The binder, a nanobody, covered a surface of helices and neighbouring loops on the Legionella UPF0125 protein Lade_1434, where hydrophobic side chains lay beside acidic ones. All structures and binding effects described here were computed rather than measured.

Target sequence: MLQVEVIYISQDQRIFHKKLTCPVESTVREVIILSGLYNRHPETKEFAVGIFSKPANLDDPVKQGDRIEVYRPLLIDPKESRRQRAKKKTSVGLSR

Starting nanobody: QVQLQESGGGLVQAGGSLRLSCAASGSIFSFDVMGWYRQAPGKQRELVAVIILGKILYADSVKGRFTISRDNAKNTVYLQMDSLRPEDTAVYYCNAIDSDPVGGEYWGQGTQVTVSS

A model of the two together, with the target as the first chain:
Amino acid sequence: MLQVEVIYISQDQRIFHKKLTCPVESTVREVIILSGLYNRHPETKEFAVGIFSKPANLDDPVKQGDRIEVYRPLLIDPKESRRQRAKKKTSVGLSR
Amino acid sequence: QVQLQESGGGLVQAGGSLRLSCAASGSIFSFDVMGWYRQAPGKQRELVAVIILGKILYADSVKGRFTISRDNAKNTVYLQMDSLRPEDTAVYYCNAIDSDPVGGEYWGQGTQVTVSS
Repeated sequence: MLQVEVIYISQDQRIFHKKLTCPVESTVREVIILSGLYNRHPETKEFAVGIFSKPANLDDPVKQGDRIEVYRPLLIDPKESRRQRAKKKTSVGLSR
Repeated sequence: QVQLQESGGGLVQAGGSLRLSCAASGSIFSFDVMGWYRQAPGKQRELVAVIILGKILYADSVKGRFTISRDNAKNTVYLQMDSLRPEDTAVYYCNAIDSDPVGGEYWGQGTQVTVSS
């Protein structure tokens, strides 16, 4: 049995964080299903995932101690996106 | 409204066999997960066997002795338990998960399995 965890931060800043055991050869998708995340946060079914802050695929196998992260998509109004880029370019001068 | 009903538990001698059944009733659902957990006195509930998206997975402690199967037409999952040991003594719980937005996670009330030495 592997010990893994699933984390998701919703738009309202609430944290879903569940530690669970799963059989060897479980995938990221299977672990997320077992965690109950899709039931608690149905919007996450189409979201990107990662392991320890690196992009991952839902069909990737998990390993002992993996922290699976589910990411909200970056949904920015095109108009708002331009304002944010302009803001970064002028406000800091150090963007990088 | 979904209800899970376990059956088939009981008292058996070590080396014996039991077959557990868990039937789901209520609305028509397509469960992504059906499986079995167990909890012995003073211990945490642990996964025994699961069918998840058609894939069968076992806890190491039961692999080779227990066989899980599913009848999708009846929304029923079975656990064939062979070569039982006193360590297998526990309450066995059925679990089902429907990941659809209106679905949920469901648990049975449990069935006692007691393996005497």

Residues were numbered sequentially along each chain, not by an antibody scheme. In the starting model, target I33 and L34 formed a hydrophobic patch met by all three binding loops, through V33 of CDR1, I52 and L53 of CDR2, and I97 of CDR3. Binder K55 engaged target E25 and E30, while binder L47, L57 and A59 covered target M1 and P23. CDR3 also reached target Y38, N39, P42 and K45.

## Step 1: Y58F

Y58F, in CDR2, was predicted to stabilize the complex with the target. With or without its hydroxyl, the ring only grazed target P23, so its own contacts did not explain the gain. Elsewhere, target E25 gained packing from binder L57 and a salt bridge with binder K63, suggesting an indirect effect. The mutation was carried forward.

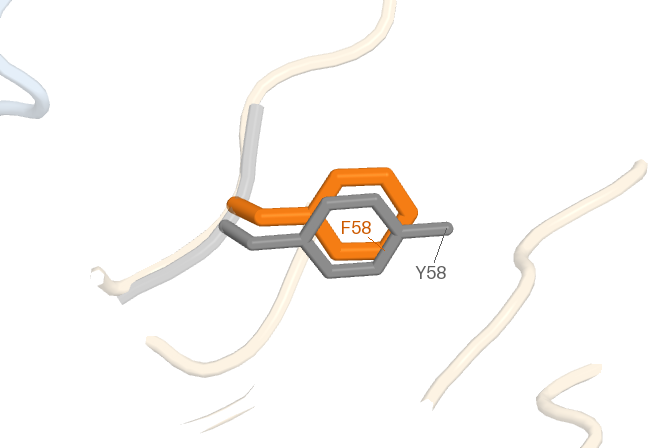
Close-up of Y58F, with the old side chain gray and the new one orange; target residues, blue in the close-ups, lie too far away to appear here. Only one of the repeated predictions is pictured each time, with dashes for its possible hydrogen bonds; the description keeps to bonds found in a majority of the models.

## Step 2: S99W+P101W

The CDR3 pair S99W+P101W weakened the predicted interaction with the target. S99 had lightly touched target I33, Y38, N39 and K45, whereas W99 packed against I33, Y38 and K45 and made a backbone hydrogen bond to K45. Binder position 101 exchanged packing against target P42 for a backbone hydrogen bond to target N39, and binder I97 lost target L34. Two bulky rings may have displaced the loop, although their effects were not separated. Neither was kept.

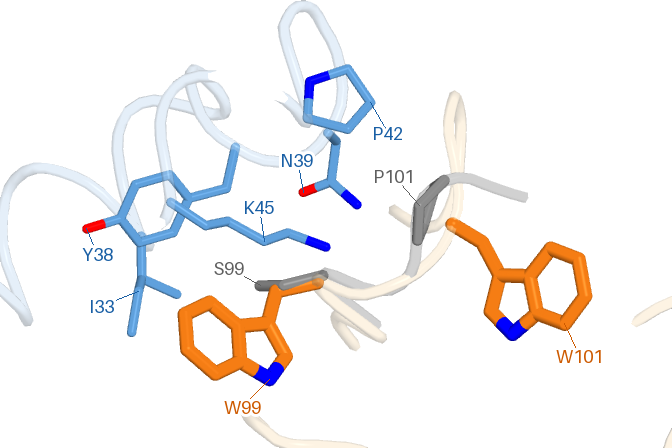
S99W+P101W with target I33, Y38, N39, P42 and K45.

## Step 3: K55D

In the K55D variant, the modelled interaction with the target was weakened. This CDR2 lysine had hydrogen-bonded to the backbone of target E25 and lain against target E30, forming a salt bridge with it. The variant could not be placed reliably on the target. A short, negative side chain would probably forfeit those bonds and be repelled by the glutamates. K55 was retained.

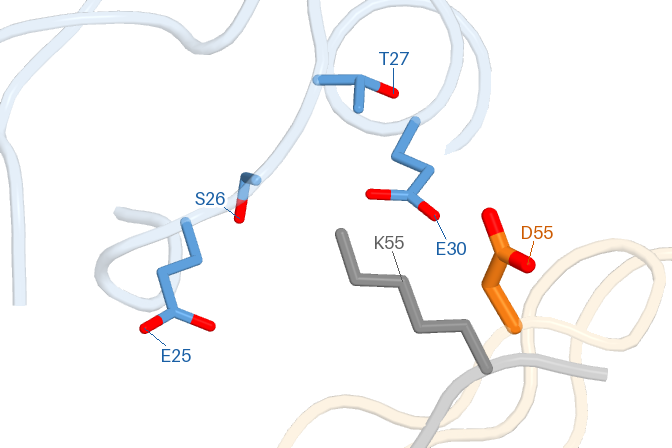
K55D with target E25, S26, T27 and E30.

## Step 4: G104F

When G104F was made, predicted recognition of the target deteriorated sharply. G104, in CDR3, had only brushed target N39, and the variant gave no dependable binding geometry. Glycine takes little room and permits backbone angles that other residues resist, and the loop may have needed either property. The mutation was dropped.

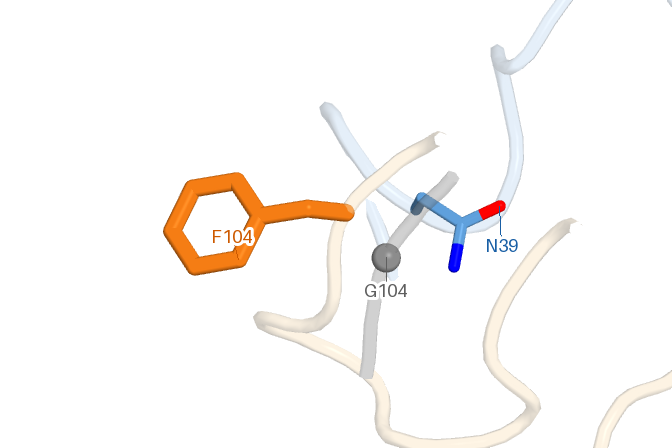
G104F with target N39.

## Step 5: G104P

With G104P, the binder was predicted to bind the target less tightly. The glycine's marginal contact with target N39 gave way to no consistent contact for proline. Binder G103 gained a backbone hydrogen bond to that asparagine, but binder L57 lost its packing against target E25. The rigid proline ring may have reshaped CDR3, and glycine stayed in place.

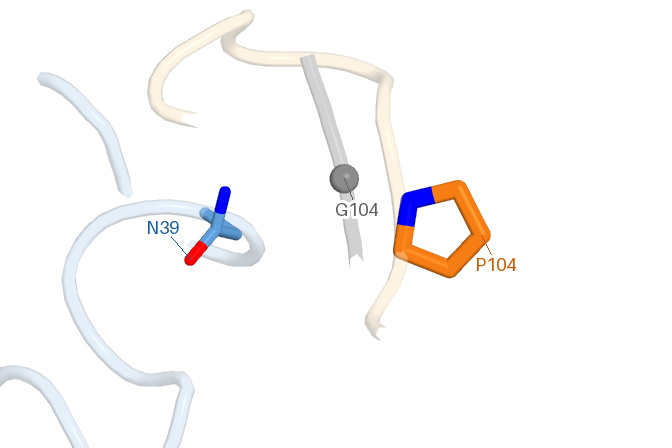
G104P with target N39.

## Step 6: V33A+D100S

The V33A+D100S variant looked, in the predictions, like a far better binder than the best design so far. In CDR1, V33 had packed against target L34, while the smaller alanine only skimmed target I33. In CDR3, D100 had been at the fringe of target N39 and K45, and serine made no persistent contact. Binder A59 gained packing against target M1 and binder I97 against target I33, although binder P101 lost target P42.

Smaller side chains may have let neighbouring residues settle closer to the target, but neither mutation could be credited alone. Both were carried forward with Y58F.

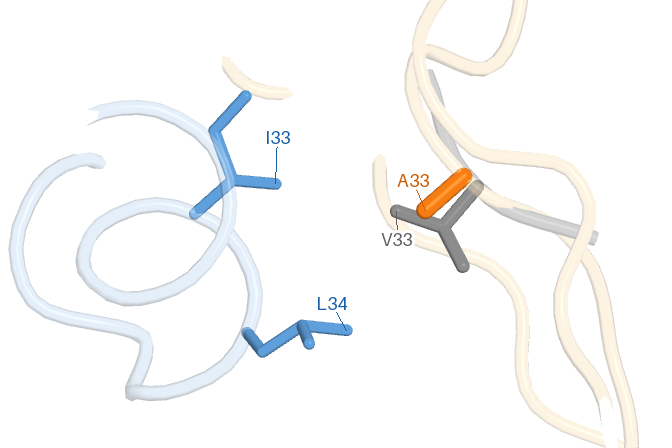
Binder mutation V33A with target I33 and L34.

## Step 7: I52R+E105N

I52R+E105N was predicted to destabilize the complex severely. I52, in CDR2, had rested against target E30, I33 and L34, whereas E105, in CDR3, had scarcely reached target G36 and N39. No trustworthy pose emerged for the variant. Placing a long, charged arginine on a largely hydrophobic patch was a plausible cause, even with a glutamate nearby, but a contribution from E105N could not be excluded. The pair was discarded.

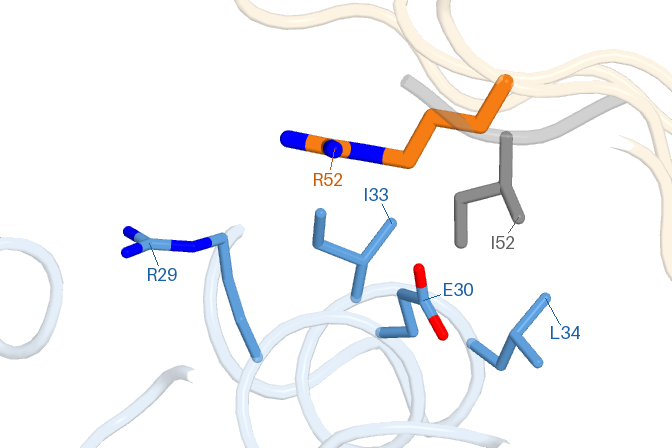
I52R, with the variant laid onto the earlier design's pose, beside target R29, E30, I33 and L34.

## Step 8: D98S

D98S, in CDR3, weakened the computed interaction with the target. Aspartate and serine made the same backbone hydrogen bond to target N39, so the local contacts did not account for the decline. Farther away, binder A59 lost its packing against target M1, hinting at a shift in how the binder sat. D98 was retained.

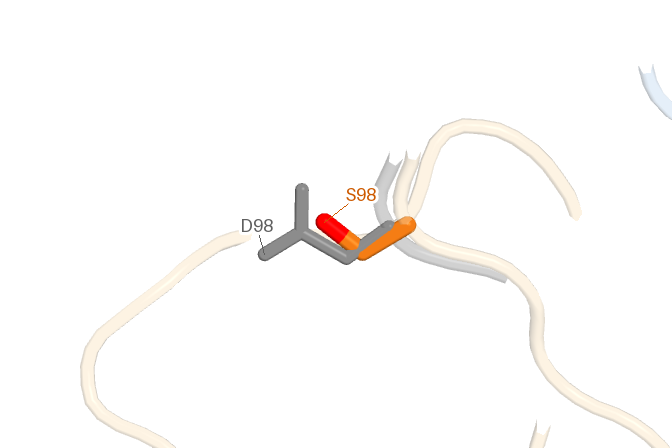
D98S, with no target residue near enough to be drawn.

## Step 9: D98G

In the D98G variant, the predicted interaction was also weakened. The backbone hydrogen bond to target N39 again survived, but binder S99 no longer packed against target Y38. Since both replacements kept that bond and still fared worse, the aspartate side chain may have helped to hold CDR3 in shape. The mutation was not adopted.

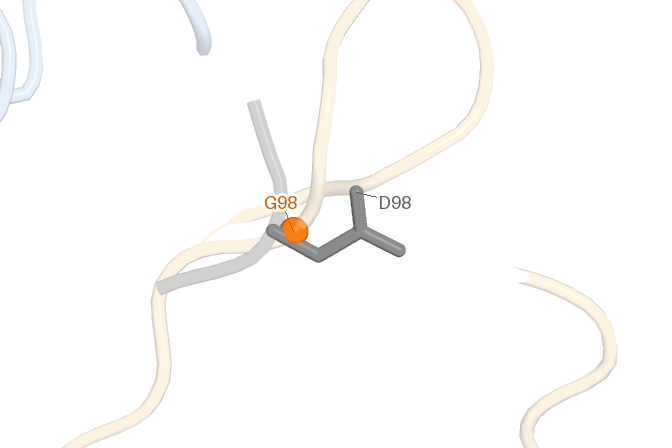
D98G, with no target residue within drawing range.

## Step 10: F58Y

When the reversion F58Y was made, predicted recognition of the target continued essentially unaltered. Phenylalanine had grazed target M1 and P23, tyrosine grazed only P23, and binder D32 gained packing against target I33. The advantage of phenylalanine in step 1 was thus not evident once V33A+D100S was present, suggesting that it depended on the surrounding sequence. The best design so far kept F58.

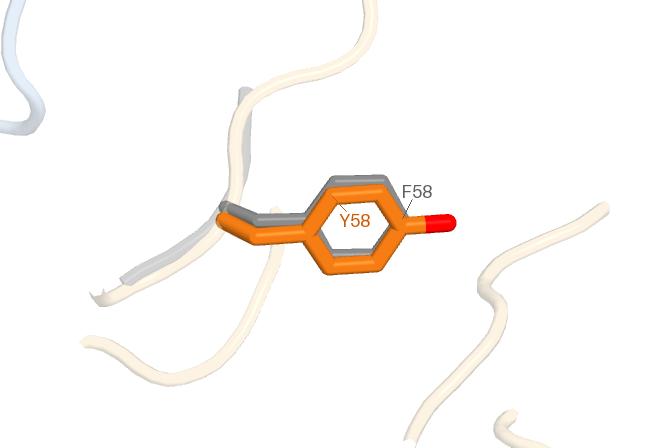
F58Y, with no target residue close enough to appear.

## Step 11: S99P

With S99P, the binder was expected to bind the target much less tightly. Serine had packed against target Y38, and proline lost this contact while making a backbone hydrogen bond to target K45. Proline removes both the hydroxyl and the backbone amide hydrogen and restricts the chain, any of which could have impaired the fit of CDR3. It was not kept.

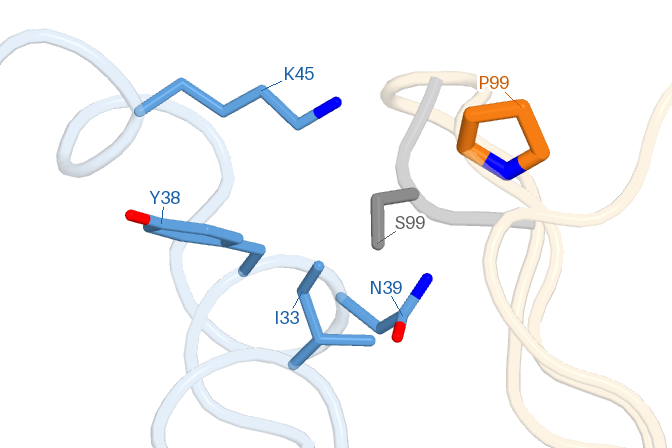
S99P with target I33, Y38, N39 and K45.

## Step 12: A33H

The A33H variant was modelled as a far worse binder than the best design so far. The CDR1 alanine had made only glancing contact with target I33, and with histidine the binder's placement became uncertain. A bulky, polar ring probably fitted poorly beside the hydrophobic patch, where both valine and alanine had been accommodated. Alanine remained.

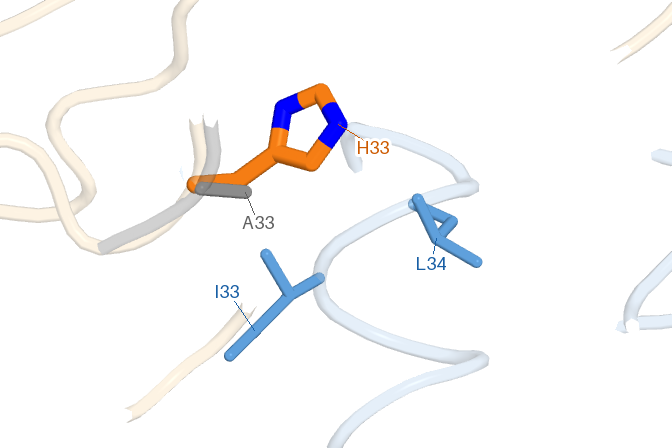
Binder mutation A33H with target I33 and L34.

## Step 13: G104N

G104N was predicted to destabilize the complex greatly. Asparagine, like glycine, only brushed target N39, so its amide added no bond to the target, while binder S99 lost its packing against target Y38. This suggested that a side chain at position 104 disturbed other parts of CDR3. The mutation was dropped.

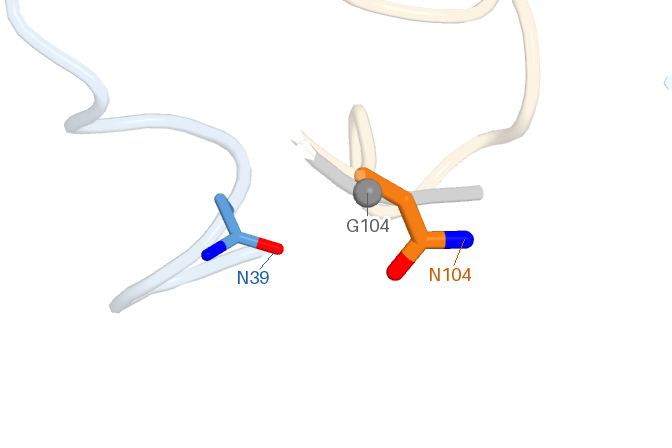
G104N, with the old binder laid onto the new pose, beside target N39.

## Step 14: G104Q

G104Q greatly weakened the predicted interaction with the target. Contact with target N39 remained marginal at this position, but the rest of CDR3 engaged differently. Binder S100 gained a backbone hydrogen bond to target K45, and binder V102 bonded backbone to backbone with target N39 and packed against target P42. In exchange, binder I97, D98 and S99 lost their respective contacts with target L34, N39 and Y38. The new contacts apparently did not compensate, and G104 was retained.

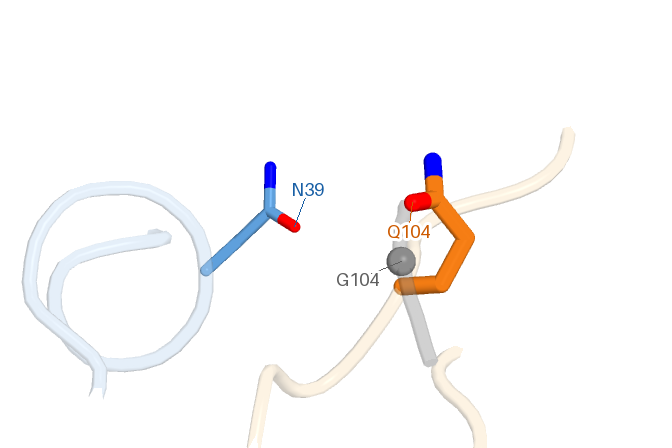
G104Q with target N39.

## Step 15: S99G

In the S99G variant, the computed interaction was severely weakened. Like proline, glycine made a backbone hydrogen bond to target K45 but gave up serine's packing against target Y38. Binder D60 also lost its hydrogen bond to the backbone of target M1. Similar results from a rigid and a flexible residue pointed to a role for the serine side chain itself. The mutation was discarded.

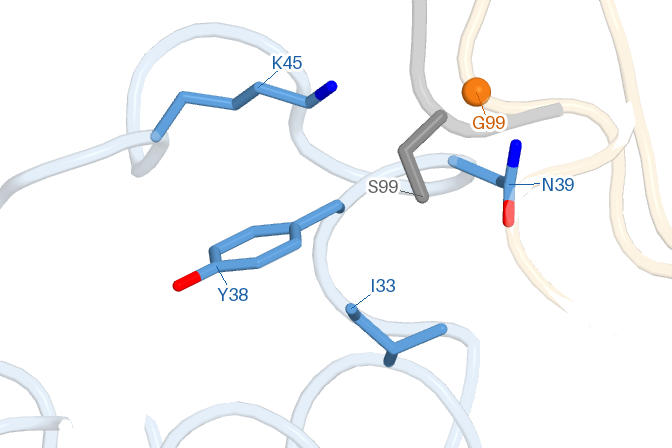
S99G with target I33, Y38, N39 and K45.

## Step 16: S99T

When S99T was made, predicted recognition of the target improved. Threonine preserved the packing against target Y38, added packing against target I33, and hydrogen-bonded to target K45 through both backbone and side chain. It keeps serine's hydroxyl and adds a methyl group, which probably suited a site where hydrophobic and polar surfaces met. The mutation was carried forward.

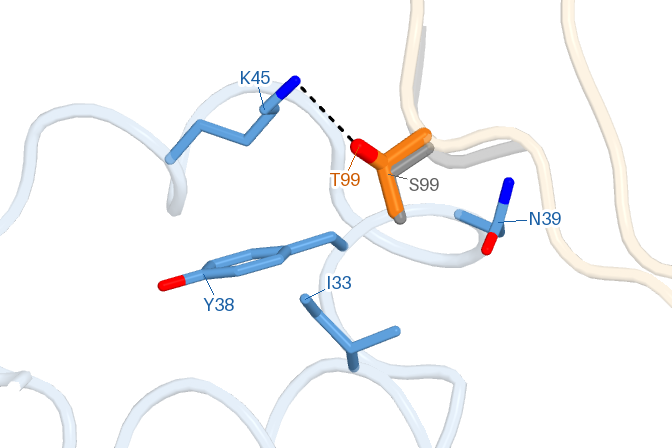
S99T with target I33, Y38, N39 and K45.

## Step 17: L53E

With L53E, the modelled binder appeared to bind the target less tightly. The CDR2 leucine had lain against target R29 and I33. Glutamate kept only the I33 contact and formed no salt bridge with the arginine, suggesting that nonpolar packing was worth more here than an opposite charge. L53 was retained.

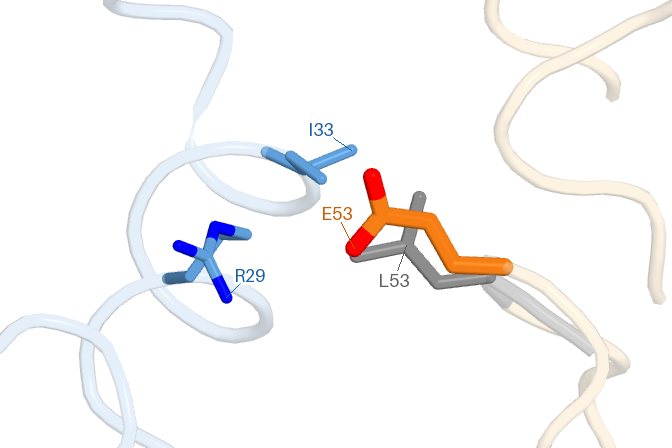
L53E with target R29 and I33.

## Step 18: S30G

The S30G variant looked, by prediction, like neither a better nor a worse binder than the best design so far. Neither serine nor glycine at this CDR1 position made lasting contact with the target, consistent with a site outside the interface. The mutation was not adopted.

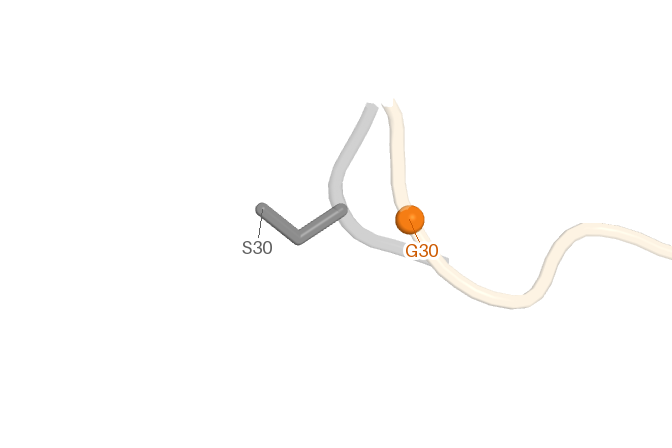
S30G, with no target residue near enough to be shown.

## The final design and what the target favored

The best design overall carried V33A+Y58F+S99T+D100S. It was predicted to bind far better than the starting nanobody, and its interface was modelled with confidence.

Final nanobody: QVQLQESGGGLVQAGGSLRLSCAASGSIFSFDAMGWYRQAPGKQRELVAVIILGKILFADSVKGRFTISRDNAKNTVYLQMDSLRPEDTAVYYCNAIDTSPVGGEYWGQGTQVTVSS

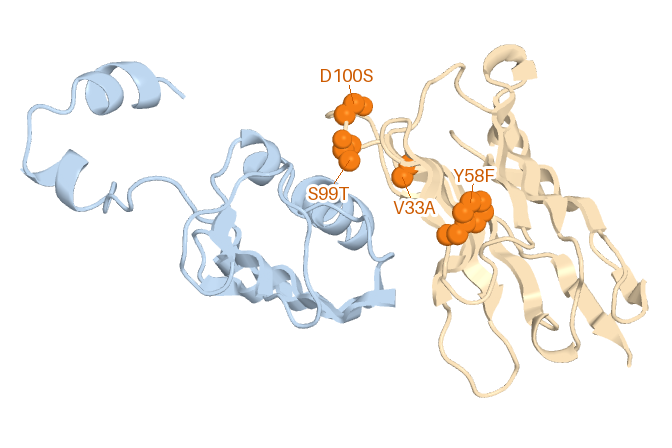
The whole final complex, with the target pale blue, the binder pale orange and the side chains that differ from the start as orange spheres.

The predictions favored aliphatic side chains at binder positions 52, 53 and 97, covering the patch around target I33 and L34. The adjacent acidic residues were matched by lysines, with binder K55 pairing with target E30 and binder K63 with target E25. Binder L47, L57 and A59 provided nonpolar cover for target M1 and P23, and binder D60 bonded to the backbone of M1, although these positions and K63 were never varied.

In CDR3, the models favored a small hydroxyl-bearing residue at position 99, preferably threonine, against target I33, Y38 and K45. They also preferred aspartate at 98, whose backbone bonded to target N39, and glycine at 104 over every replacement tried, possibly for reasons of loop shape. Alanine at binder position 33 and serine at 100 were favored as a pair, while binder positions 30 and 58 tolerated the alternatives tried once that pair was present.

The predictions argued against acidic residues at binder positions 53 and 55, histidine at 33, proline or glycine at 99, and the combinations I52R+E105N and S99W+P101W. Overall, they favored a binder that kept nonpolar side chains on the hydrophobic patch, positive charge beside the target's glutamates, and compact residues at positions 33, 99 and 104.